Edits to an antibody Fv against a Pilimelia histidine kinase domain protein

The target was a signal transduction histidine kinase dimerisation/phosphoacceptor domain-containing protein from Pilimelia, or possibly one domain of it: MDDEAARELDRLRREIGHTAHELANVLGIVQNYVAFLAEDLPADPDSPARKDLPPLESATERAIALVQQLQHTVAGVP

The starting Fv, numbered sequentially along each chain, was: VH: QVQLQQPGTDLVKPGASVKLSCKASGYISPYGQIHWVKQRPGQGLEWIGNIFRKNIFTNQNEKFKNKATLTVDKSSSTAYMHLSSLTSEDSAVYYCAIRQRRPAYWGQGTTLTVSS VL: DIVMTQSQKFMSTSVGDRVSVTCKASQNVLNALAWYQQKPGQSPKALIYSASNRASGVPDRFTGSGSGTDFTLTISDVQSEDLTEYFCEQQLYLPRTFGGGTKLEIK

A model of the two together, with the target as the first chain:
């Protein structure tokens, strides 16, 4: 691996790491408002808005897992 | 109604580490999250980070990236903030706040003094 | 980071007056803005969330208004216990950021 390839890899790692950090911040806000919805919505299980909450929670949790995996991958690259 | 218990004071030496605790009692939502905030005299409030209890997802202010580590022990309903390599700049009141309903509930704060 | 500016560090007022504390965000934060009261030696107490929603137990004399970048906390009929410090916080971006505070003092 030559010096130019090493510098480009390091530049890409830092760019991906920055983007992953910003995405984690955005997902922190998303999860915050999912939590607020879960507490603010009527308890009625037949409410259309309440029925939308589990799919939203599931999608949010999956996105968080992906960003955590990305952060771990970027931190592990020498 | 949730209550947060923090130790009132802690005195530590420069260079040491400390683990500040925040124990929640009462109703704790599965969606609850614990925030940590630093306040030095005359310098206002600084957000350190948060941790979601359900999935242990953490977000942290870059300013505190190498200073603070946030954890939760669900079995004791206690959140922790570990502060490392303490200096006089770390002397402050540290609040925890739980966000599960609006508005957030705040603990009474721990006054940390870093002194020889 | 979103800078929250409270341009008035100190404001003089009298019991019974109407006073307005301002807060400006460096970019649009929608209505994701909270107001806190902090008395000396005490933890912050939430007054307003979502820019204009009064927290439970907060007297009607506290009113929040504004959206986007310009926000106002208005205290009508100021009481002696209101002569303390007020902070805004934006909650749309991480890191969450606070205004520098505004102390209400007796005239």
């Amino acid at each position: 691996m030559d010096d130019e390839a090493a510098r480009e890899l390091d530049r890409l790692r830092r760019e991906i790491g920055h983007t992953a950090h910003e995405l984690a911040n955005v997902l922190g806000i998303v999860q915050n408002y999912v939590a607020f919805l879960a507490e603010d919505l009527p308890a009625d299980p037949d409410s259309p808005a309440r029925k939308d909450l589990p799919p939203l929670e599931s999608a949010t949790e999956r996105a968080i897992a992906l960003v955590q995996q990305l952060q771990h991958t970027v931190a592990g690259v020498p | 109604q949730v209550q947060l218990q923090q130790p009132g004071t802690d005195l530590v030496k420069p260079g040491a580490s400390v683990k500040l605790s925040c124990k929640a009692s009462g109703y704790i939502s599965p969606y609850g999250q614990i925030h940590w905030v630093k306040q030095r005299p005359g310098q206002g409030l600084e957000w350190i980070g948060n941790i979601f209890r359900k999935n242990i997802f953490t977000n942290q202010n870059e300013k505190f990236k190498n200073k603070a580590t946030l954890t939760v022990d669900k079995s004791s309903s206690t959140a922790y903030m570990h502060l490392s390599s303490l200096t006089s700049e770390d002397s402050a009141v540290y609040y925890c706040a739980i966000r599960q309903r609006r508005p957030a509930y705040w603990g009474q704060g721990t006054t940390l003094t870093v002194s020889s | 980071d979103i800078v929250m500016t409270q341009s008035q560090k100190f404001m003089s007022t009298s019991v019974g007056d109407r006073v307005s504390v301002t807060c400006k965000a460096s970019q649009n934060v929608l209505n994701a803005l909270a107001w806190y009261q902090q008395k000396p030696g005490q933890s912050p107490k939430a007054l307003i969330y979502s820019a204009s929603n009064r927290a439970s137990g907060v007297p009607d004399r506290f009113t929040g208004s504004g959206s986007g970048t310009d926000f106002t906390l208005t205290i009508s009929d100021v009481q002696s216990e209101d002569l303390t410090e007020y902070f805004c916080e934006q909650q749309l971006y991480l890191p969450r950021t606070f205004g520098g505070g505004t102390k209400l003092e007796i005239k």

All structures and effects described here were computed, and none was confirmed by experiment.

The first variant changed T to I at position 58 of VH, in CDR-H2, and was predicted to strengthen binding. Neither residue kept a contact with the target, but nearby VH K54 gained a salt bridge to target E57, so the effect may have passed through the loop. The edit was carried forward.

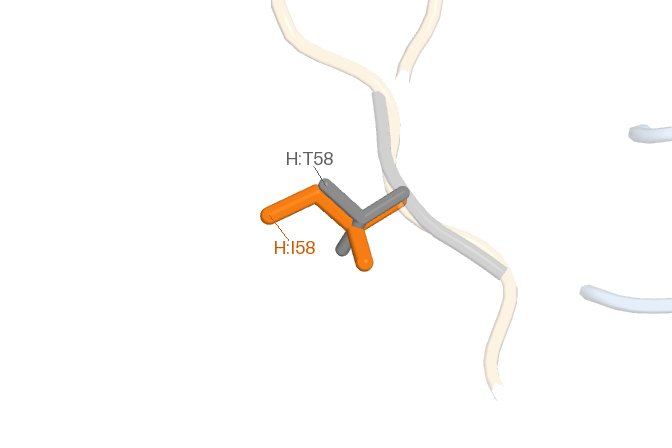
T to I at VH position 58, old side chain in gray and new in orange, with no target residue (blue in other close-ups) near enough to draw. Only one of the repeated predictions is pictured each time, with dashes for its possible hydrogen bonds; the discussion ignores those that don't recur across predictions.

Changing N to S at position 31 of VL, in CDR-L1, sent computed binding sharply down. Neither side chain engaged the target consistently, so the contacts did not explain the loss. The edit was dropped.

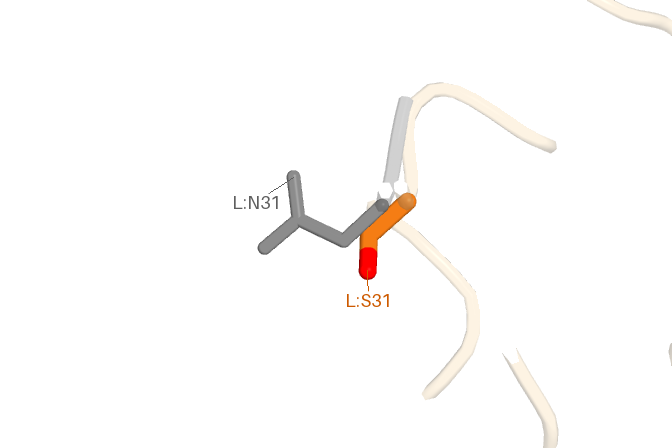
N to S at VL position 31, with no target residue near enough to draw.

With R to K at position 101 of VH, in CDR-H3, predicted affinity was about the same. Lysine lay against target E39 without the salt bridge that arginine had made, suggesting that the bridge contributed little. Arginine stayed.

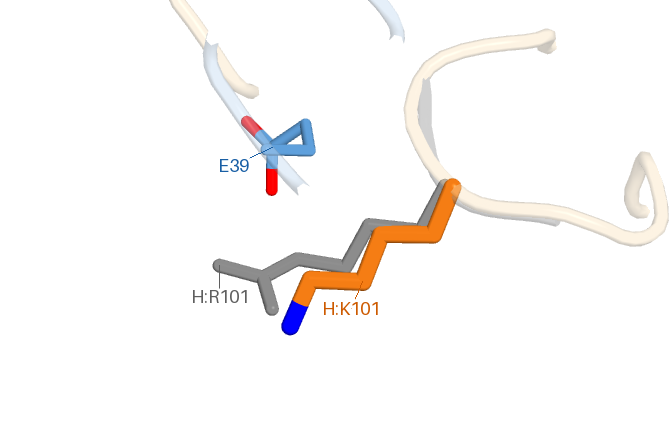
R to K at VH position 101, beside target E39.

The next variant combined A to M at VH position 104, L to N at VL position 92 and R to M at VL position 96, and computed binding hardly moved. VH 104 stayed off the target, while the two CDR-L3 positions still only grazed target I29 and N32. Elsewhere, gains such as VH R99 against target F36 came with losses such as the salt bridge from VH K54 to target E61. None of the edits was kept.

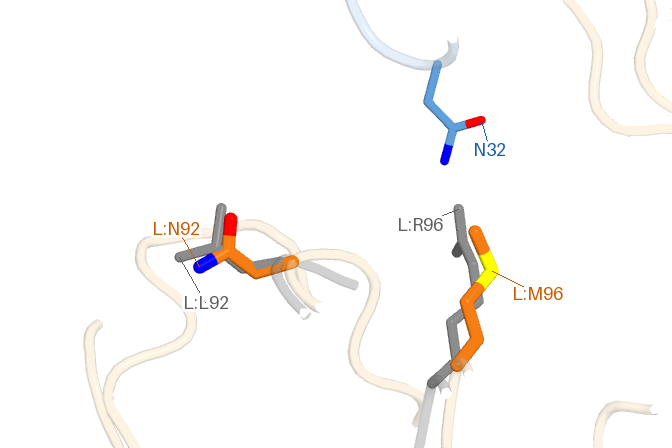
R to M at VL position 96 and L to N at VL position 92, with target N32.

Three VH edits, Y to R at position 31, R to V at position 99 and P to V at position 103, together gave higher predicted affinity. In CDR-H1, R31 still rested on target A35 and A38, and replaced tyrosine's hydrogen bond to target E57 with a salt bridge. In CDR-H3, V99 made a new hydrophobic contact with target F36, while V103 stayed clear. Salt bridges from VH K54 to target E57 and from VH R101 to target E39 were lost. This became the best design so far, though the variant could not show which edit mattered.

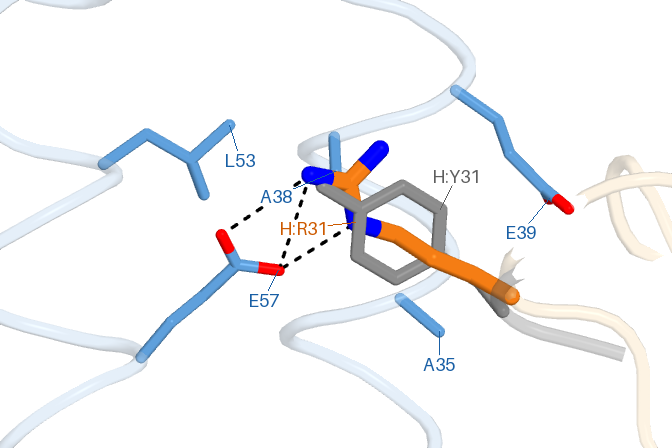
Y to R at VH position 31, with target A35, A38, E39 and E57.

On this new background, R to K at VH position 101 again left computed binding essentially unchanged. Both residues leaned on target E39 and hydrogen-bonded to it through their backbone, which requires no particular side chain. Arginine was retained.

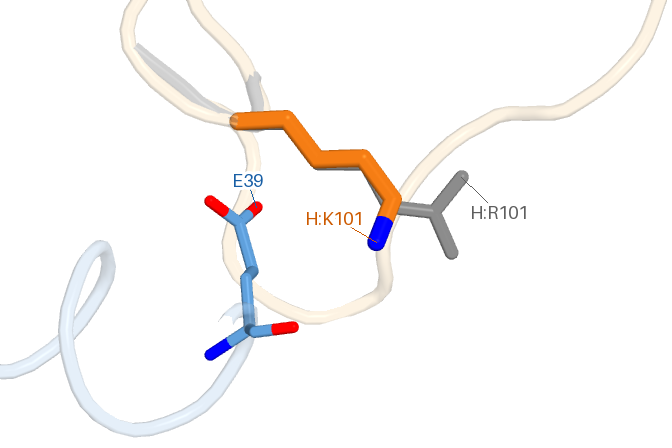
R to K at VH position 101, with target E39.

Reverting R to Y at VH position 31 made no appreciable difference to predicted affinity. Tyrosine covered target A35, A38, E39 and E57 and hydrogen-bonded to E57, while VH K54 lost its bridge to target E61. VH R31 stayed, but the earlier gain probably owed more to one or both valines.

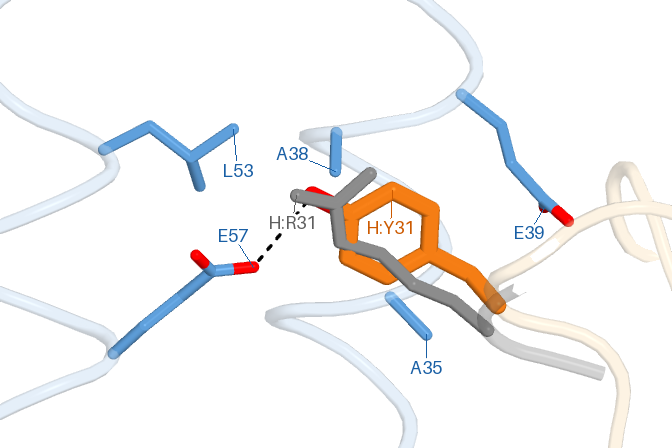
R to Y at VH position 31, with target A35, A38, E39 and E57.

A variant with R to M at VH position 31, N to Q at VH position 55 and L to K at VL position 92 was predicted to weaken binding. Methionine still covered the target's A35 and A38 but had no charge to pair with its E57. VH Q55 lay against target E61, giving up asparagine's hydrogen bond to target Q31, and VL K92 remained peripheral. Either polar loss could have contributed, as could VH F52 leaving target G28. The edits were discarded.

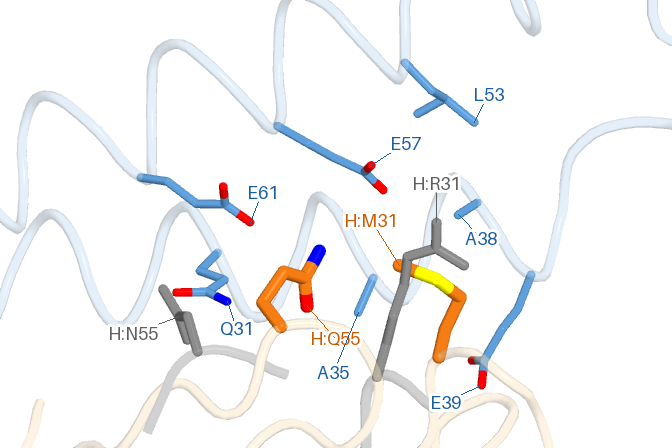
R to M at VH position 31 and N to Q at VH position 55, with target Q31, A35, A38, E57 and E61.

Changing F to I at VH position 52, in CDR-H2, made predicted affinity much lower. The ring had spanned target G28, Q31 and N32, whereas isoleucine reached only Q31. VH Q33 also lost its hydrogen bond to target N32. Glycine leaves a shallow hollow on a helix, which a flat ring probably covered better than a branched chain could. Phenylalanine stayed.

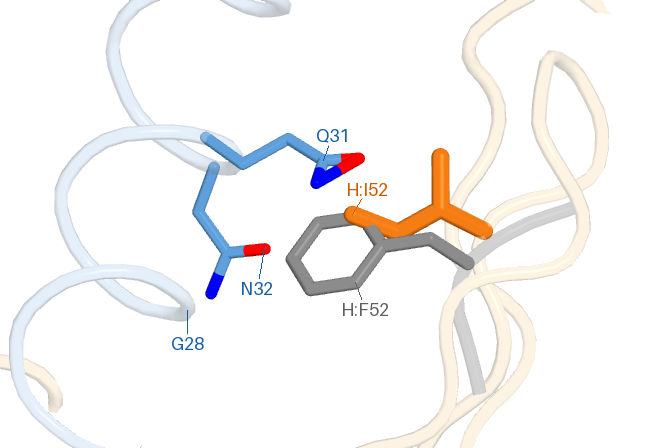
F to I at VH position 52, with target G28, Q31 and N32.

When F to D at VH position 57 was combined with L to E at position 92 and Y to F at position 93 of VL, computed binding fell steeply. VH F57 had covered a nonpolar patch of target A24, L27, G28 and I64, and aspartate abandoned it for a hydrogen bond to target Q31. Both VL positions only skimmed the target. Uncovering the patch was the likeliest cause, although that edit was not tested alone. None of these was adopted.

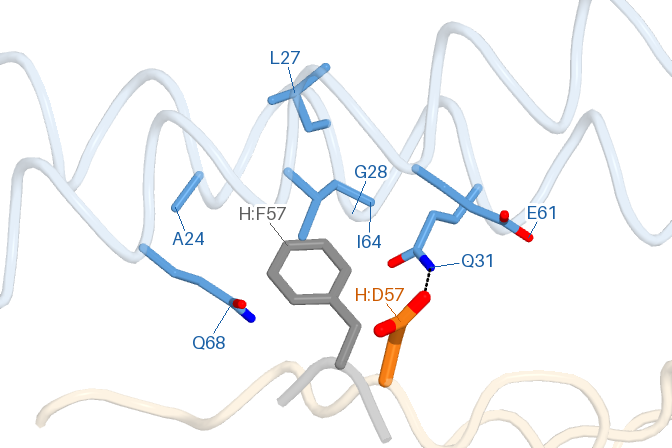
F to D at VH position 57, with target A24, L27, G28, Q31 and I64.

The single edit F to L at VH position 52 was predicted to weaken binding greatly. Like isoleucine, leucine held target Q31 but lost G28 and N32, and the hydrogen bond from VH N55 to target Q31 also disappeared. Hydrophobicity alone seemed insufficient here, and the edit was rejected.

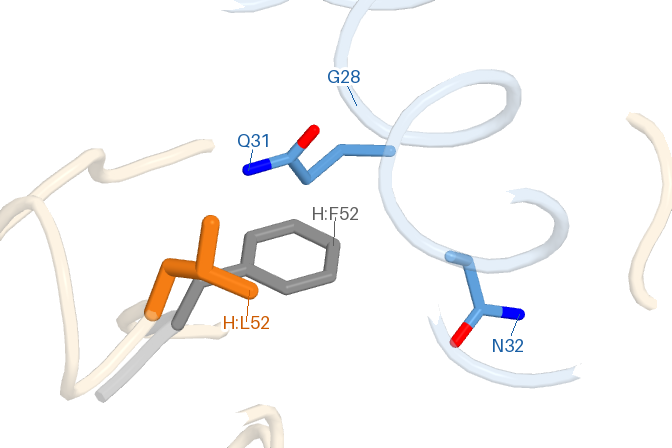
F to L at VH position 52, with target G28, Q31 and N32.

Another variant carried F to Y at VH position 52, F to I at VH position 57 and Y to L at VL position 93, and its predicted affinity was lower. VH Y52 hydrogen-bonded to the backbone of target N32 but left G28. VH I57 kept target I64 while shifting from A24, L27 and G28 toward Q31 and E61, and VL L93 settled against target I29. VH R31 also came near the like charge of target R50. Poorer coverage around the target's glycine may have outweighed the new contacts, and the variant was set aside.

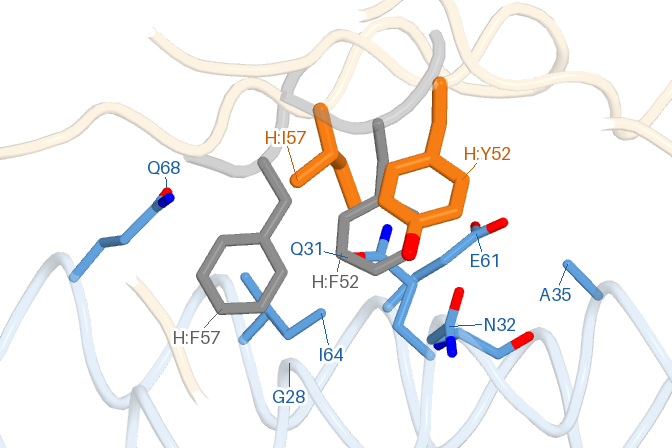
F to I at VH position 57 and F to Y at VH position 52, with target G28, Q31, N32, E61 and I64.

After L to M at VL position 94, in CDR-L3, computed binding stayed about level. Methionine kept contact with target N25 and I29 and added G28, but its backbone no longer hydrogen-bonded to N25, perhaps an even trade. Leucine remained.

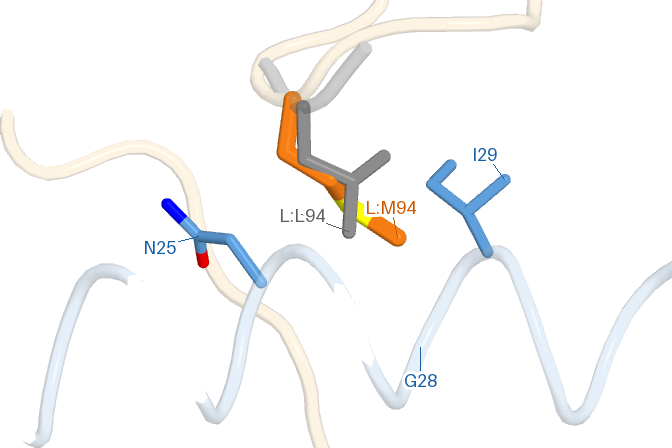
L to M at VL position 94, with target N25, G28 and I29.

With R to V at VH position 102, in CDR-H3, predicted affinity was far lower. Valine still met target F36 but could not replace arginine's salt bridge to target D40, and VH E62 lost a hydrogen bond to target H21. Unlike the bridge at VH 101, this charge pair appeared to matter, and arginine was kept.

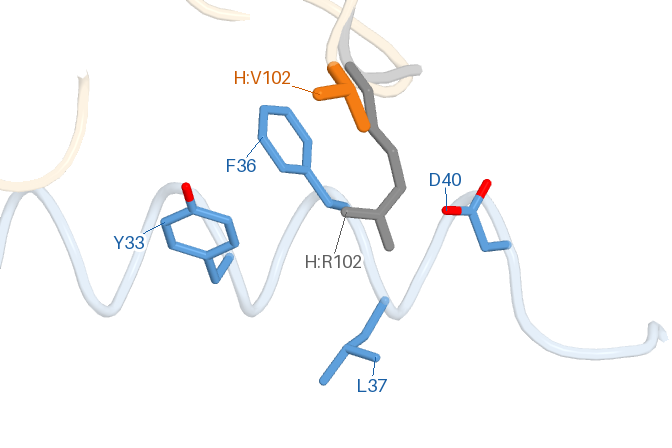
R to V at VH position 102, with target Y33, F36, L37 and D40.

Combining R to F at position 31, F to Y at position 57 and N to L at position 59, all in VH, left computed binding much as it was. VH F31 still covered target A35 and A38, without the bridge to E57. VH Y57 stayed on target L27, G28 and I64 and hydrogen-bonded to the backbone of A24, possibly making up for the bond that VH N59 had made there. VH L59 touched target G28 instead. The best design so far was unchanged.

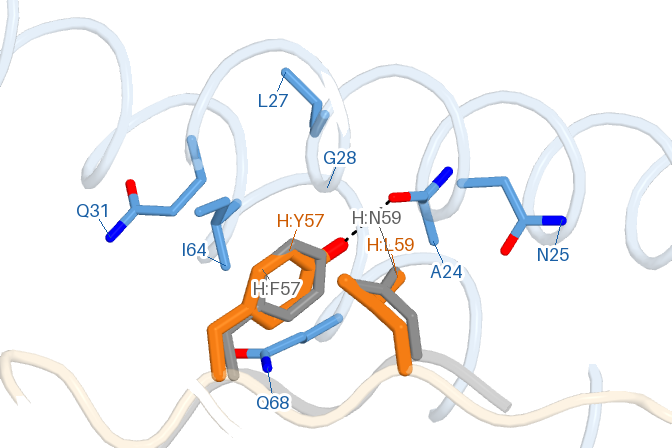
F to Y at VH position 57 and N to L at VH position 59, with target A24, L27, G28 and I64.

Changing F to P at VH position 52 brought computed binding down. Proline held none of the ring's contacts, and VH K54 lost its bridge to target E61. The contacts did not explain why this cost less than isoleucine or leucine had. Phenylalanine again stayed.

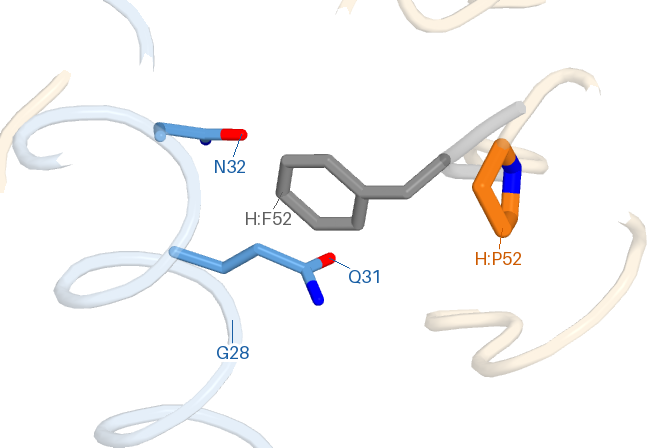
F to P at VH position 52, with target G28, Q31 and N32.

A variant with Q to S at VH position 33, N to S at VL position 31 and L to A at VL position 92 was predicted to strengthen binding. In CDR-H1, S33 gave up glutamine's hydrogen bond to target N32. VL S31 stayed off the target and VL A92 only brushed target I29, but the backbone of VL Q91 gained a hydrogen bond to target Y33. Smaller side chains may have let the loops settle differently, though no edit could be credited alone. All three were kept, including the VL 31 edit that had been so costly by itself on an earlier background.

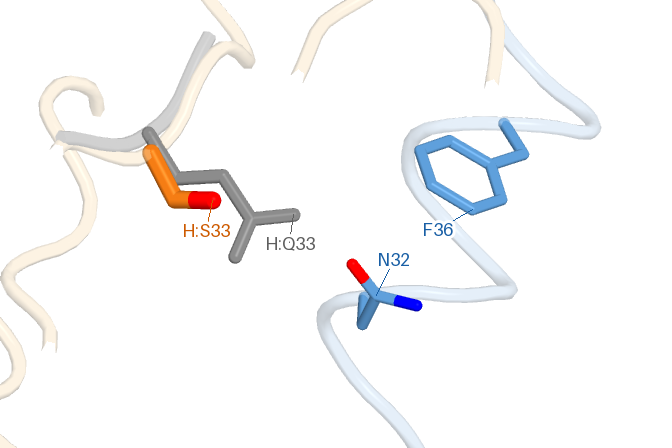
Q to S at VH position 33, with target N32 and F36.

That variant was the best overall, with predicted affinity far higher than at the start and a confidently modelled interface. It carried R31, S33, I58, V99 and V103 in VH, and S31 and A92 in VL.

Its sequence was: VH: QVQLQQPGTDLVKPGASVKLSCKASGYISPRGSIHWVKQRPGQGLEWIGNIFRKNIFINQNEKFKNKATLTVDKSSSTAYMHLSSLTSEDSAVYYCAIVQRRVAYWGQGTTLTVSS VL: DIVMTQSQKFMSTSVGDRVSVTCKASQNVLSALAWYQQKPGQSPKALIYSASNRASGVPDRFTGSGSGTDFTLTISDVQSEDLTEYFCEQQAYLPRTFGGGTKLEIK

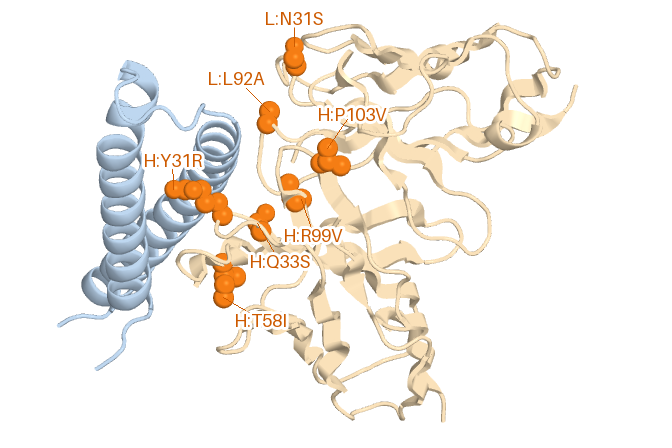
The whole final complex, with the target pale blue, the binder pale orange and side chains that differ from the start as orange spheres.

Overall, the predictions favored aromatic rings in CDR-H2 around target G28: phenylalanine at VH 52, and phenylalanine or perhaps tyrosine at VH 57, over target L27 and I64. They also favored arginine at VH 102 to pair with target D40, and possibly a small hydrophobic residue at VH 99 beside target F36. There was more freedom at VH 31, where arginine or an aromatic residue covered target A35 and A38, at VH 101, which accepted arginine or lysine, and at VL 94, which accepted leucine or methionine. They argued against aliphatic residues or proline at VH 52, against losing the charge at VH 102 and, from combined edits only, against removing the ring at VH 57. Positions with little direct contact also moved predicted binding, and were best judged in the sequence that would carry them.